Scientist: A lone tyrosine sits among the greasy and charged side chains of this site, on the C4-type zinc ribbon domain-containing protein from a candidate division WOR-3 bacterium.

The target sequence is: MNPTLELLRALEEFDMIIRDLQRPDYKKLGFAMGKNVVLFLKSVEEEREKIRKKIDKNLLAEYDRIKKRYGERVVVQVVKDFCGGCYVKLPSGIAARCQNEILTCPHCGRFLYRIK

The starting minibinder, 65 residues with two helices, is: QLEDIIDQLREARQMLRRAFRRLKEIRRKRKSGSLSAEAVARLKKKVNAAFERGEERFLSIIKSL

A model of the two together, with the target as the first chain:
């Protein structure tokens, strides 16, 4: 897998855990966090910033744009030649190349990866 | 390897998301009268413990980066 694509996948995992921990319905349920969530979130934010600094600025800008538009599932797996984000069938050339190249879905713009 | 770390991050995040789903279920059952206040407190304690395990795993994975 392309190293930059691996960084984008990791970046999304950090982004999603931050979003999950900031859900307002957690507080509505009245649950006390057993650990210092603030410290945990701070650590995640620091590692997130380190990853972002390793990514090409143009690709990072595209990642941020797609994340702003959809909120989640910015970097998605190709499943049976379909985009895992919008579920539109991918041209076979794109589906085959996304294991080694940084490609995006022509329909939704999400980043594509394939696990071999 | 970053690929193994990504898989571990996904697993840890799924642990946290499962804890969130359990919180929602506890709320629903309390509102419907299926759970006593004592049962809610006990289940919330279990969910908090599971949530803490997910956080600890996530921090451990981050420190290995």

Colleague: Every structure and outcome here is computed from models of the complex, not measured.

Scientist: What's the binding verdict on I6Q, in the binder's first helix?

Colleague: Favorable: stronger predicted binding. Isoleucine packs against the target's E6, R9 and A10. Glutamine gives up E6, keeps the other two and reaches E13. A polar amide plausibly suits these charged surroundings better than a hydrocarbon does. This variant becomes the incumbent, the best design so far.

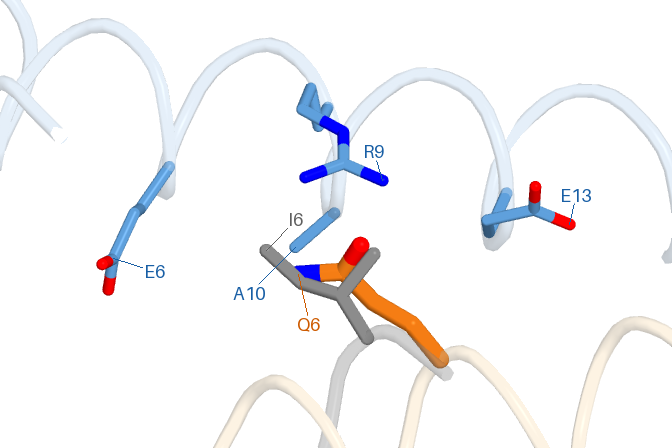
I6Q beside target E6, R9, A10 and E13, with the old side chain gray, the new one orange and target residues blue. These views use one predicted model apiece and draw its polar contacts as dashes; the description keeps to bonds found in a majority of the models.

Scientist: Evaluate Q6V: better binder, worse binder, or equivalent?

Colleague: Worse, by prediction. Valine still touches the target's R9 and A10 but falls short of E13, and binder F51 and L65 lose contact with target V37 and F14. Length and polarity both seem useful here, so glutamine stays.

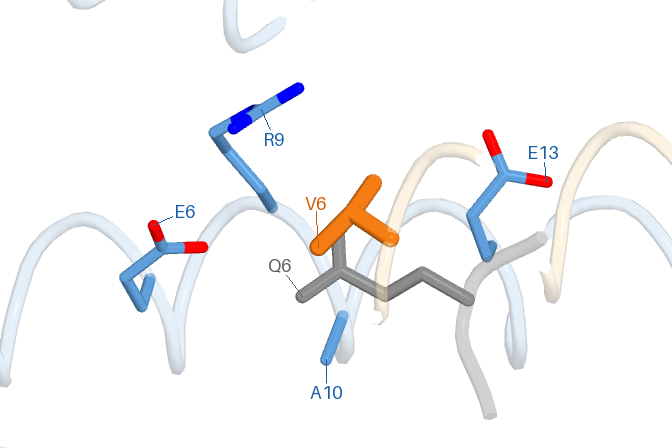
Q6V with target E6, R9, A10 and E13.

Scientist: Is binding better after L59K, in the second helix, or not?

Colleague: Not. It's predicted to be far worse. The leucine only grazes target N36, and lysine holds no steady contact, though binder F51 picks up target M33. So small a loss doesn't explain so large a drop. We keep leucine.

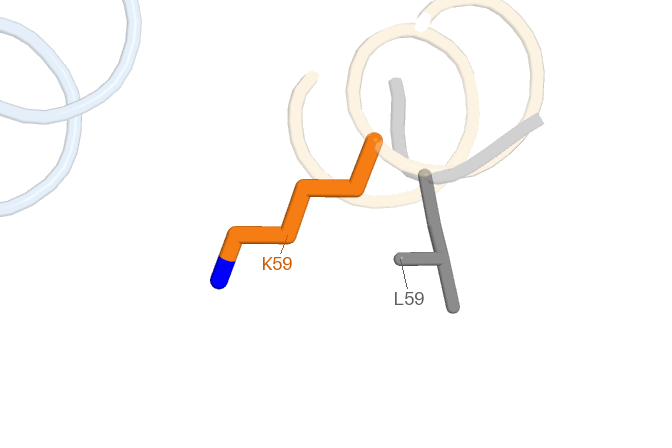
L59K, with the old binder laid onto the new pose and no target residue near enough to draw.

Scientist: Describe how the first-helix L16W variant binds compared with the incumbent.

Colleague: It's expected to bind far more weakly. Leucine nestles against the target's I17, L21 and F31, whereas the tryptophan variant has no reliable placement on the target. The large indole probably can't fit that hydrophobic cluster. Leucine stays.

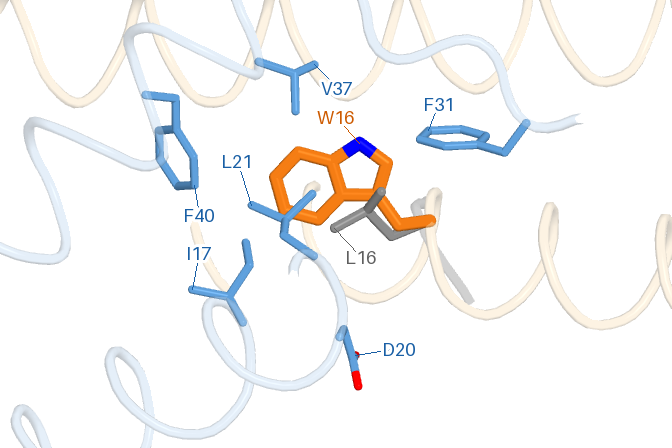
L16W laid onto the earlier pose, with target I17, D20, L21, F31, V37 and F40.

Scientist: What's the verdict on F58Q, in the second helix?

Colleague: Favorable: much stronger predicted binding. Phenylalanine lies against target V37 and F40; glutamine keeps only F40, and the binder shifts. Binder L2 now meets target I51, and binder I5 meets target E47. Binder Q6 trades its packing on target R9 and E13 for a hydrogen bond to E13, while binder R10 escapes the like charge of R9. Removing the ring may let the whole binder seat better. The incumbent is now I6Q+F58Q.

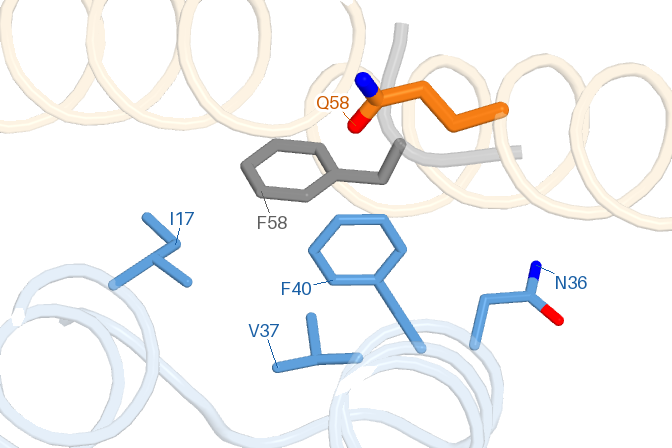
F58Q with target I17, N36, V37 and F40.

Scientist: Evaluate I62V, farther along that helix: better, worse, or equivalent?

Colleague: A worse binder in the model. Isoleucine rests on target F40, while valine, one carbon smaller, merely brushes F40 and S43. Binder E52 also loses its hydrogen bond to the backbone of target V37. The extra reach appears to matter, and isoleucine stays.

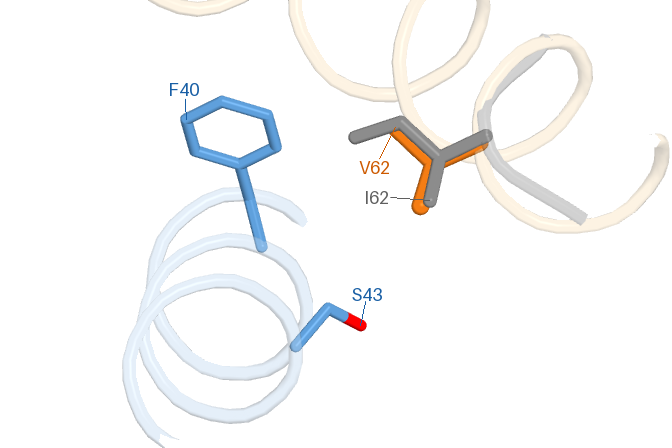
I62V with target F40 and S43.

Scientist: Is binding better after G54V, also in the second helix?

Colleague: No, the prediction is far worse. Neither residue steadily touches the target, yet the binder moves. Its L2 and I5 leave target I51 and E47, its Q6 loses the hydrogen bond to E13, and its R10 returns toward target R9. Direct contacts don't explain this; perhaps a branched side chain disturbs how the binder's helices pack together. Glycine stays.

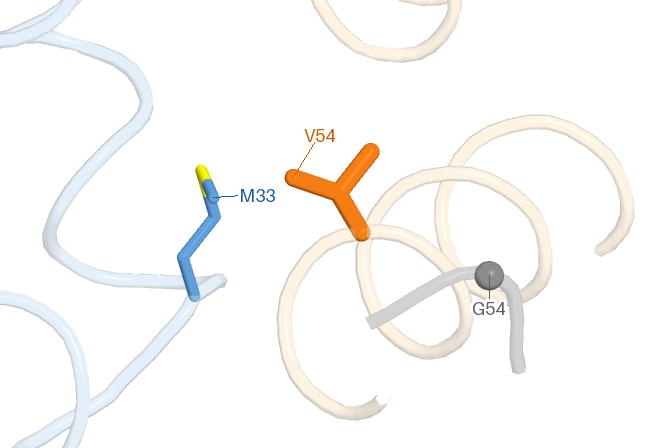
G54V near target M33, with the old binder laid onto the new pose.

Scientist: How does the E56R variant, two residues on, bind compared with the incumbent?

Colleague: Far more weakly, as modelled. Glutamate just skims target N36, and arginine packs against it, but binder E52 loses backbone hydrogen bonds with target N36 and V37. The longer, oppositely charged side chain may disrupt that polar arrangement, at a cost greater than the added packing repays. We keep glutamate.

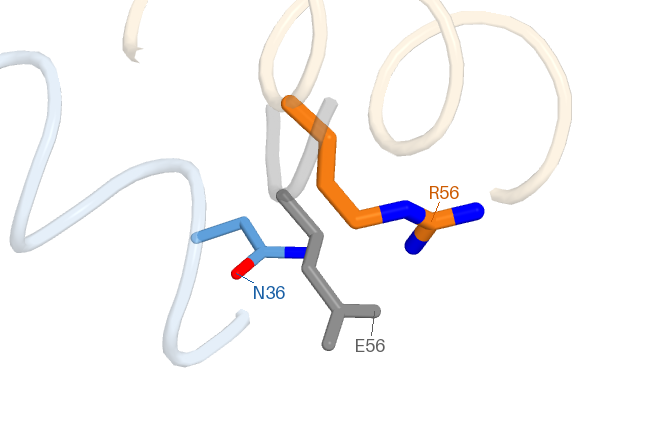
E56R with target N36.

Scientist: What's the binding verdict on L2I, at the start of the first helix?

Colleague: Unfavorable: weaker predicted binding. Leucine touches the target's A10, F14 and I51; isoleucine misses F14. The hydrogen bond from binder E52 to target V37 goes too. These side chains are isomers, so the position of the branch probably decides the fit. Leucine stays.

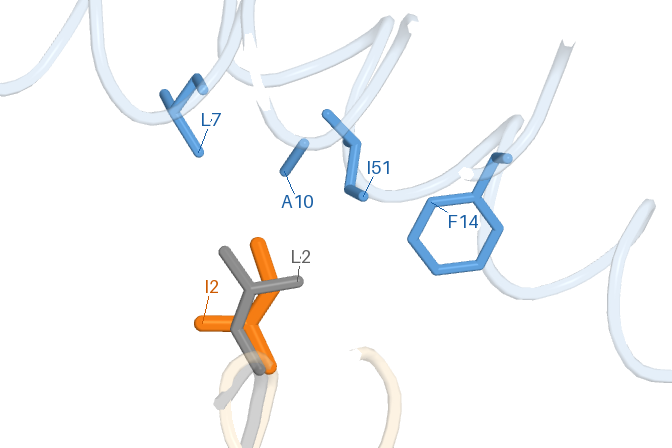
L2I with target L7, A10, F14 and I51.

Scientist: Evaluate A12E, midway along that helix: better, worse, or equivalent?

Colleague: A far worse binder, by prediction. Alanine tucks against target I17 and F40, and glutamate keeps only F40. Binder L2, I5 and Q6 also lose their respective links to target I51, E47 and E13. A larger, charged group is likely hard to accommodate between two hydrophobic residues, so alanine remains.

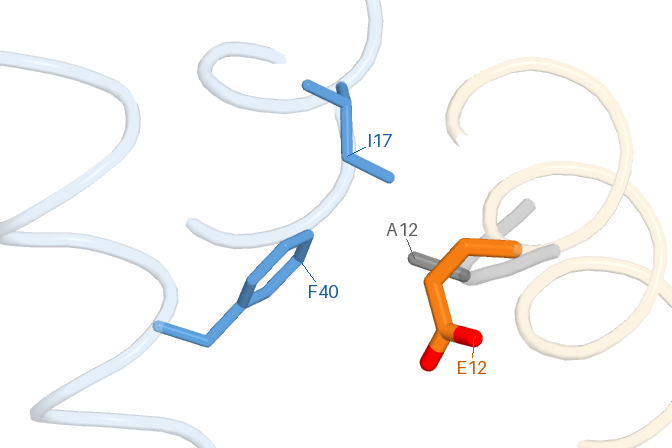
A12E with target I17 and F40.

Scientist: Is binding better after E55I, in the second helix, or not?

Colleague: Not better; the prediction is about unchanged. Both side chains pack against target N36, V37 and F40, suggesting that this position needn't be charged. The same three links from binder L2, I5 and Q6 vanish, while binder L9 gains target F40 and Q6 packs on E13. Losing those links therefore isn't always costly. The incumbent stands.

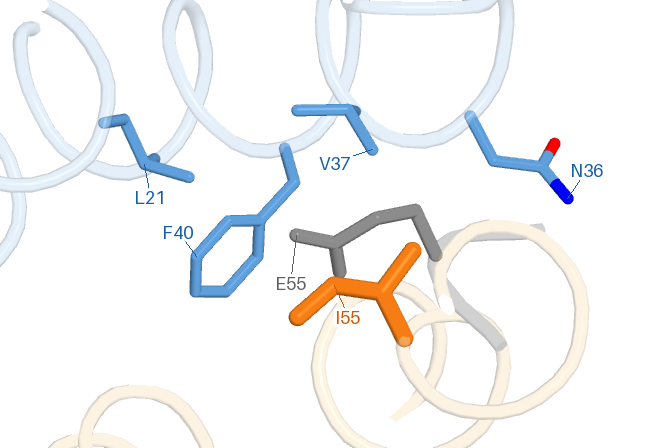
E55I with target L21, N36, V37 and F40.

Scientist: Describe how the first-helix F20W variant binds compared with the incumbent.

Colleague: It's expected to bind about as well. Phenylalanine contacts the target's tyrosine, Y26, and L29. Tryptophan keeps Y26 and exchanges L29 for R23. There seems to be room for either ring, but with no gain, phenylalanine stays.

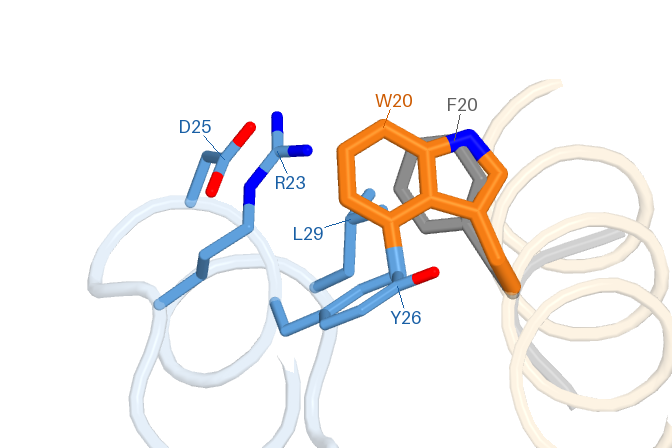
F20W with target R23, D25, Y26 and L29.

Scientist: And the verdict on K24V, one turn along?

Colleague: Indifferent: no real change in predicted binding. Lysine and valine both lean on target L29, so a little hydrocarbon is probably enough, with or without the charge. The incumbent keeps its lysine.

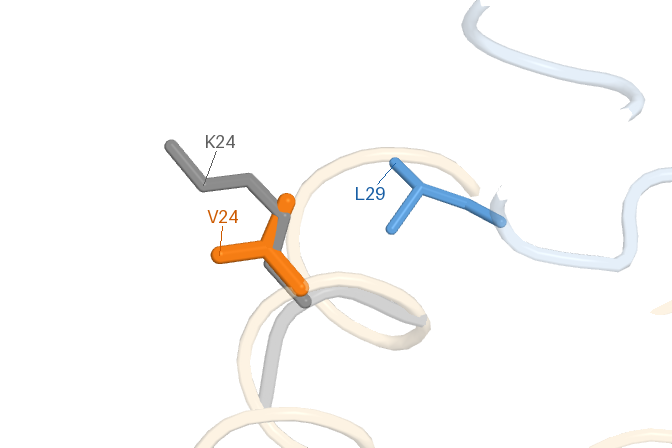
K24V with target L29.

Scientist: Evaluate R27F, another turn along: better, worse, or equivalent?

Colleague: Far worse in the model. Arginine also rests on target L29, but with phenylalanine no trustworthy arrangement of the complex emerges. That single contact doesn't explain the collapse, though a rigid ring may adapt less well than a flexible, charged chain. Arginine stays.

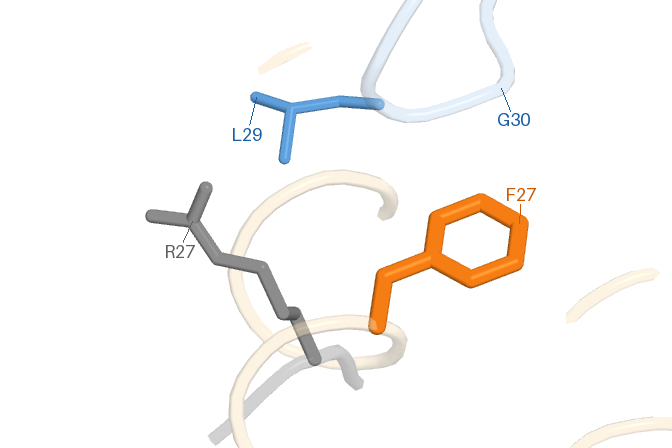
R27F laid onto the earlier pose, with target L29 and G30.

Scientist: Is binding better after L59F, back in the second helix?

Colleague: No, it's predicted to be far worse. In this incumbent, leucine packs against target N36, L39 and F40. Phenylalanine swaps N36 for S43, binder E52 loses a backbone hydrogen bond to N36, and binder I5 and A12 lose target E47 and I17. Since lysine also fares badly, I infer a preference for a medium-sized, uncharged aliphatic side chain. We keep leucine.

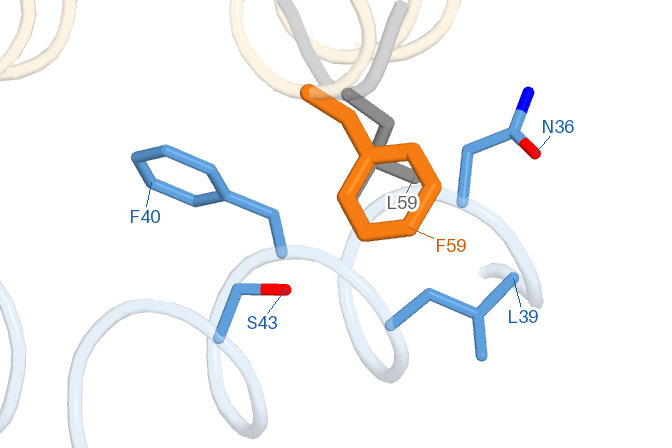
L59F with target N36, L39, F40 and S43.

Scientist: How does the first-helix Q6H variant bind compared with the incumbent?

Colleague: Far more weakly, by prediction. Glutamine packs on target A10 and hydrogen-bonds to E13, while histidine only brushes R9 and E13. Binder L2 slides from target A10 and I51 toward E6 and L7. Polarity alone apparently isn't enough: glutamine's flexible reach to E13 may be what isoleucine, valine and histidine all lack. Glutamine stays.

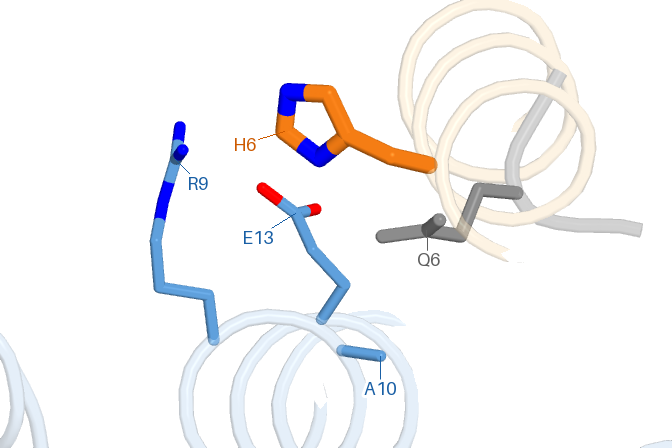
Q6H with target R9, A10 and E13.

Scientist: What's the binding verdict on F51L, in the second helix?

Colleague: Unfavorable: much weaker predicted binding. Phenylalanine spans the target's L21, F31 and V37. Leucine no longer reaches L21, and binder A12 loses target I17. The full ring seems necessary to fill this hydrophobic patch, so it stays.

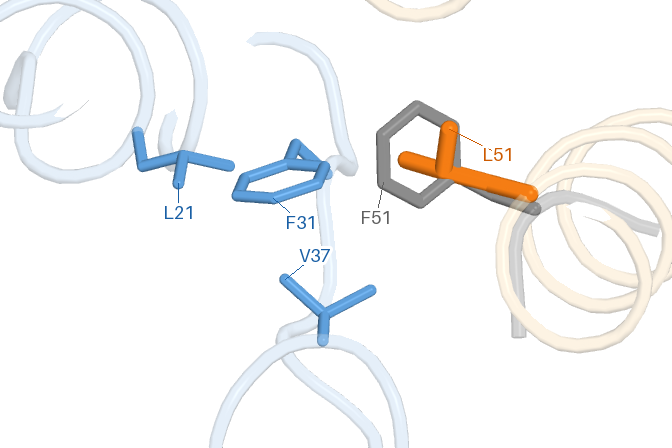
F51L with target L21, F31 and V37.

Scientist: Which design comes out best overall?

Colleague: I6Q+F58Q, with a confidently modelled interface and far better predicted binding than the start.

Its sequence is: QLEDIQDQLREARQMLRRAFRRLKEIRRKRKSGSLSAEAVARLKKKVNAAFERGEERQLSIIKSL

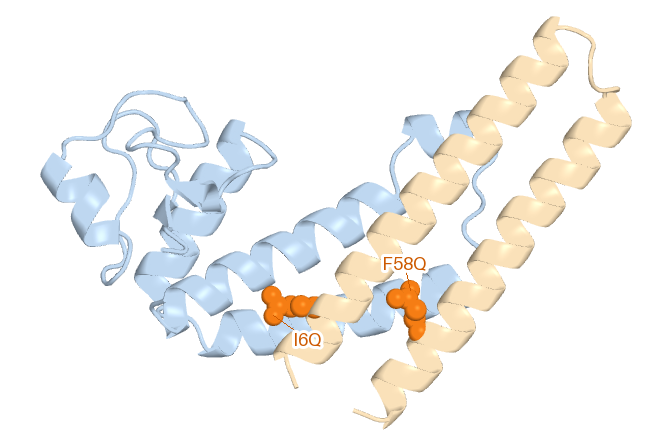
The final complex, target pale blue and binder pale orange, with side chains that differ from the start as orange spheres.

Scientist: So what does this target want from a binder?

Colleague: The predictions favor closely fitted hydrophobic side chains: binder L16 and F51 against target L21 and F31, a small A12 against I17 and F40, L2 against F14, and L59 and I62 against F40. At binder positions 6 and 58 they favor glutamine, the first hydrogen-bonding to target E13, the second replacing a ring beside F40.

The model also has binder R10 and R13 forming salt bridges with target E13 and D20, and binder N48 and E52 hydrogen-bonding to the target backbone from G30 to V37, although no mutation tests those four directly.

Binder positions 20, 24 and 55 tolerate the replacements tried. The predictions favor keeping binder G54, E56 and R27, and avoiding charge at 12 or 59, bulky rings at 16, 58 or 59, and smaller side chains at 51 or 62.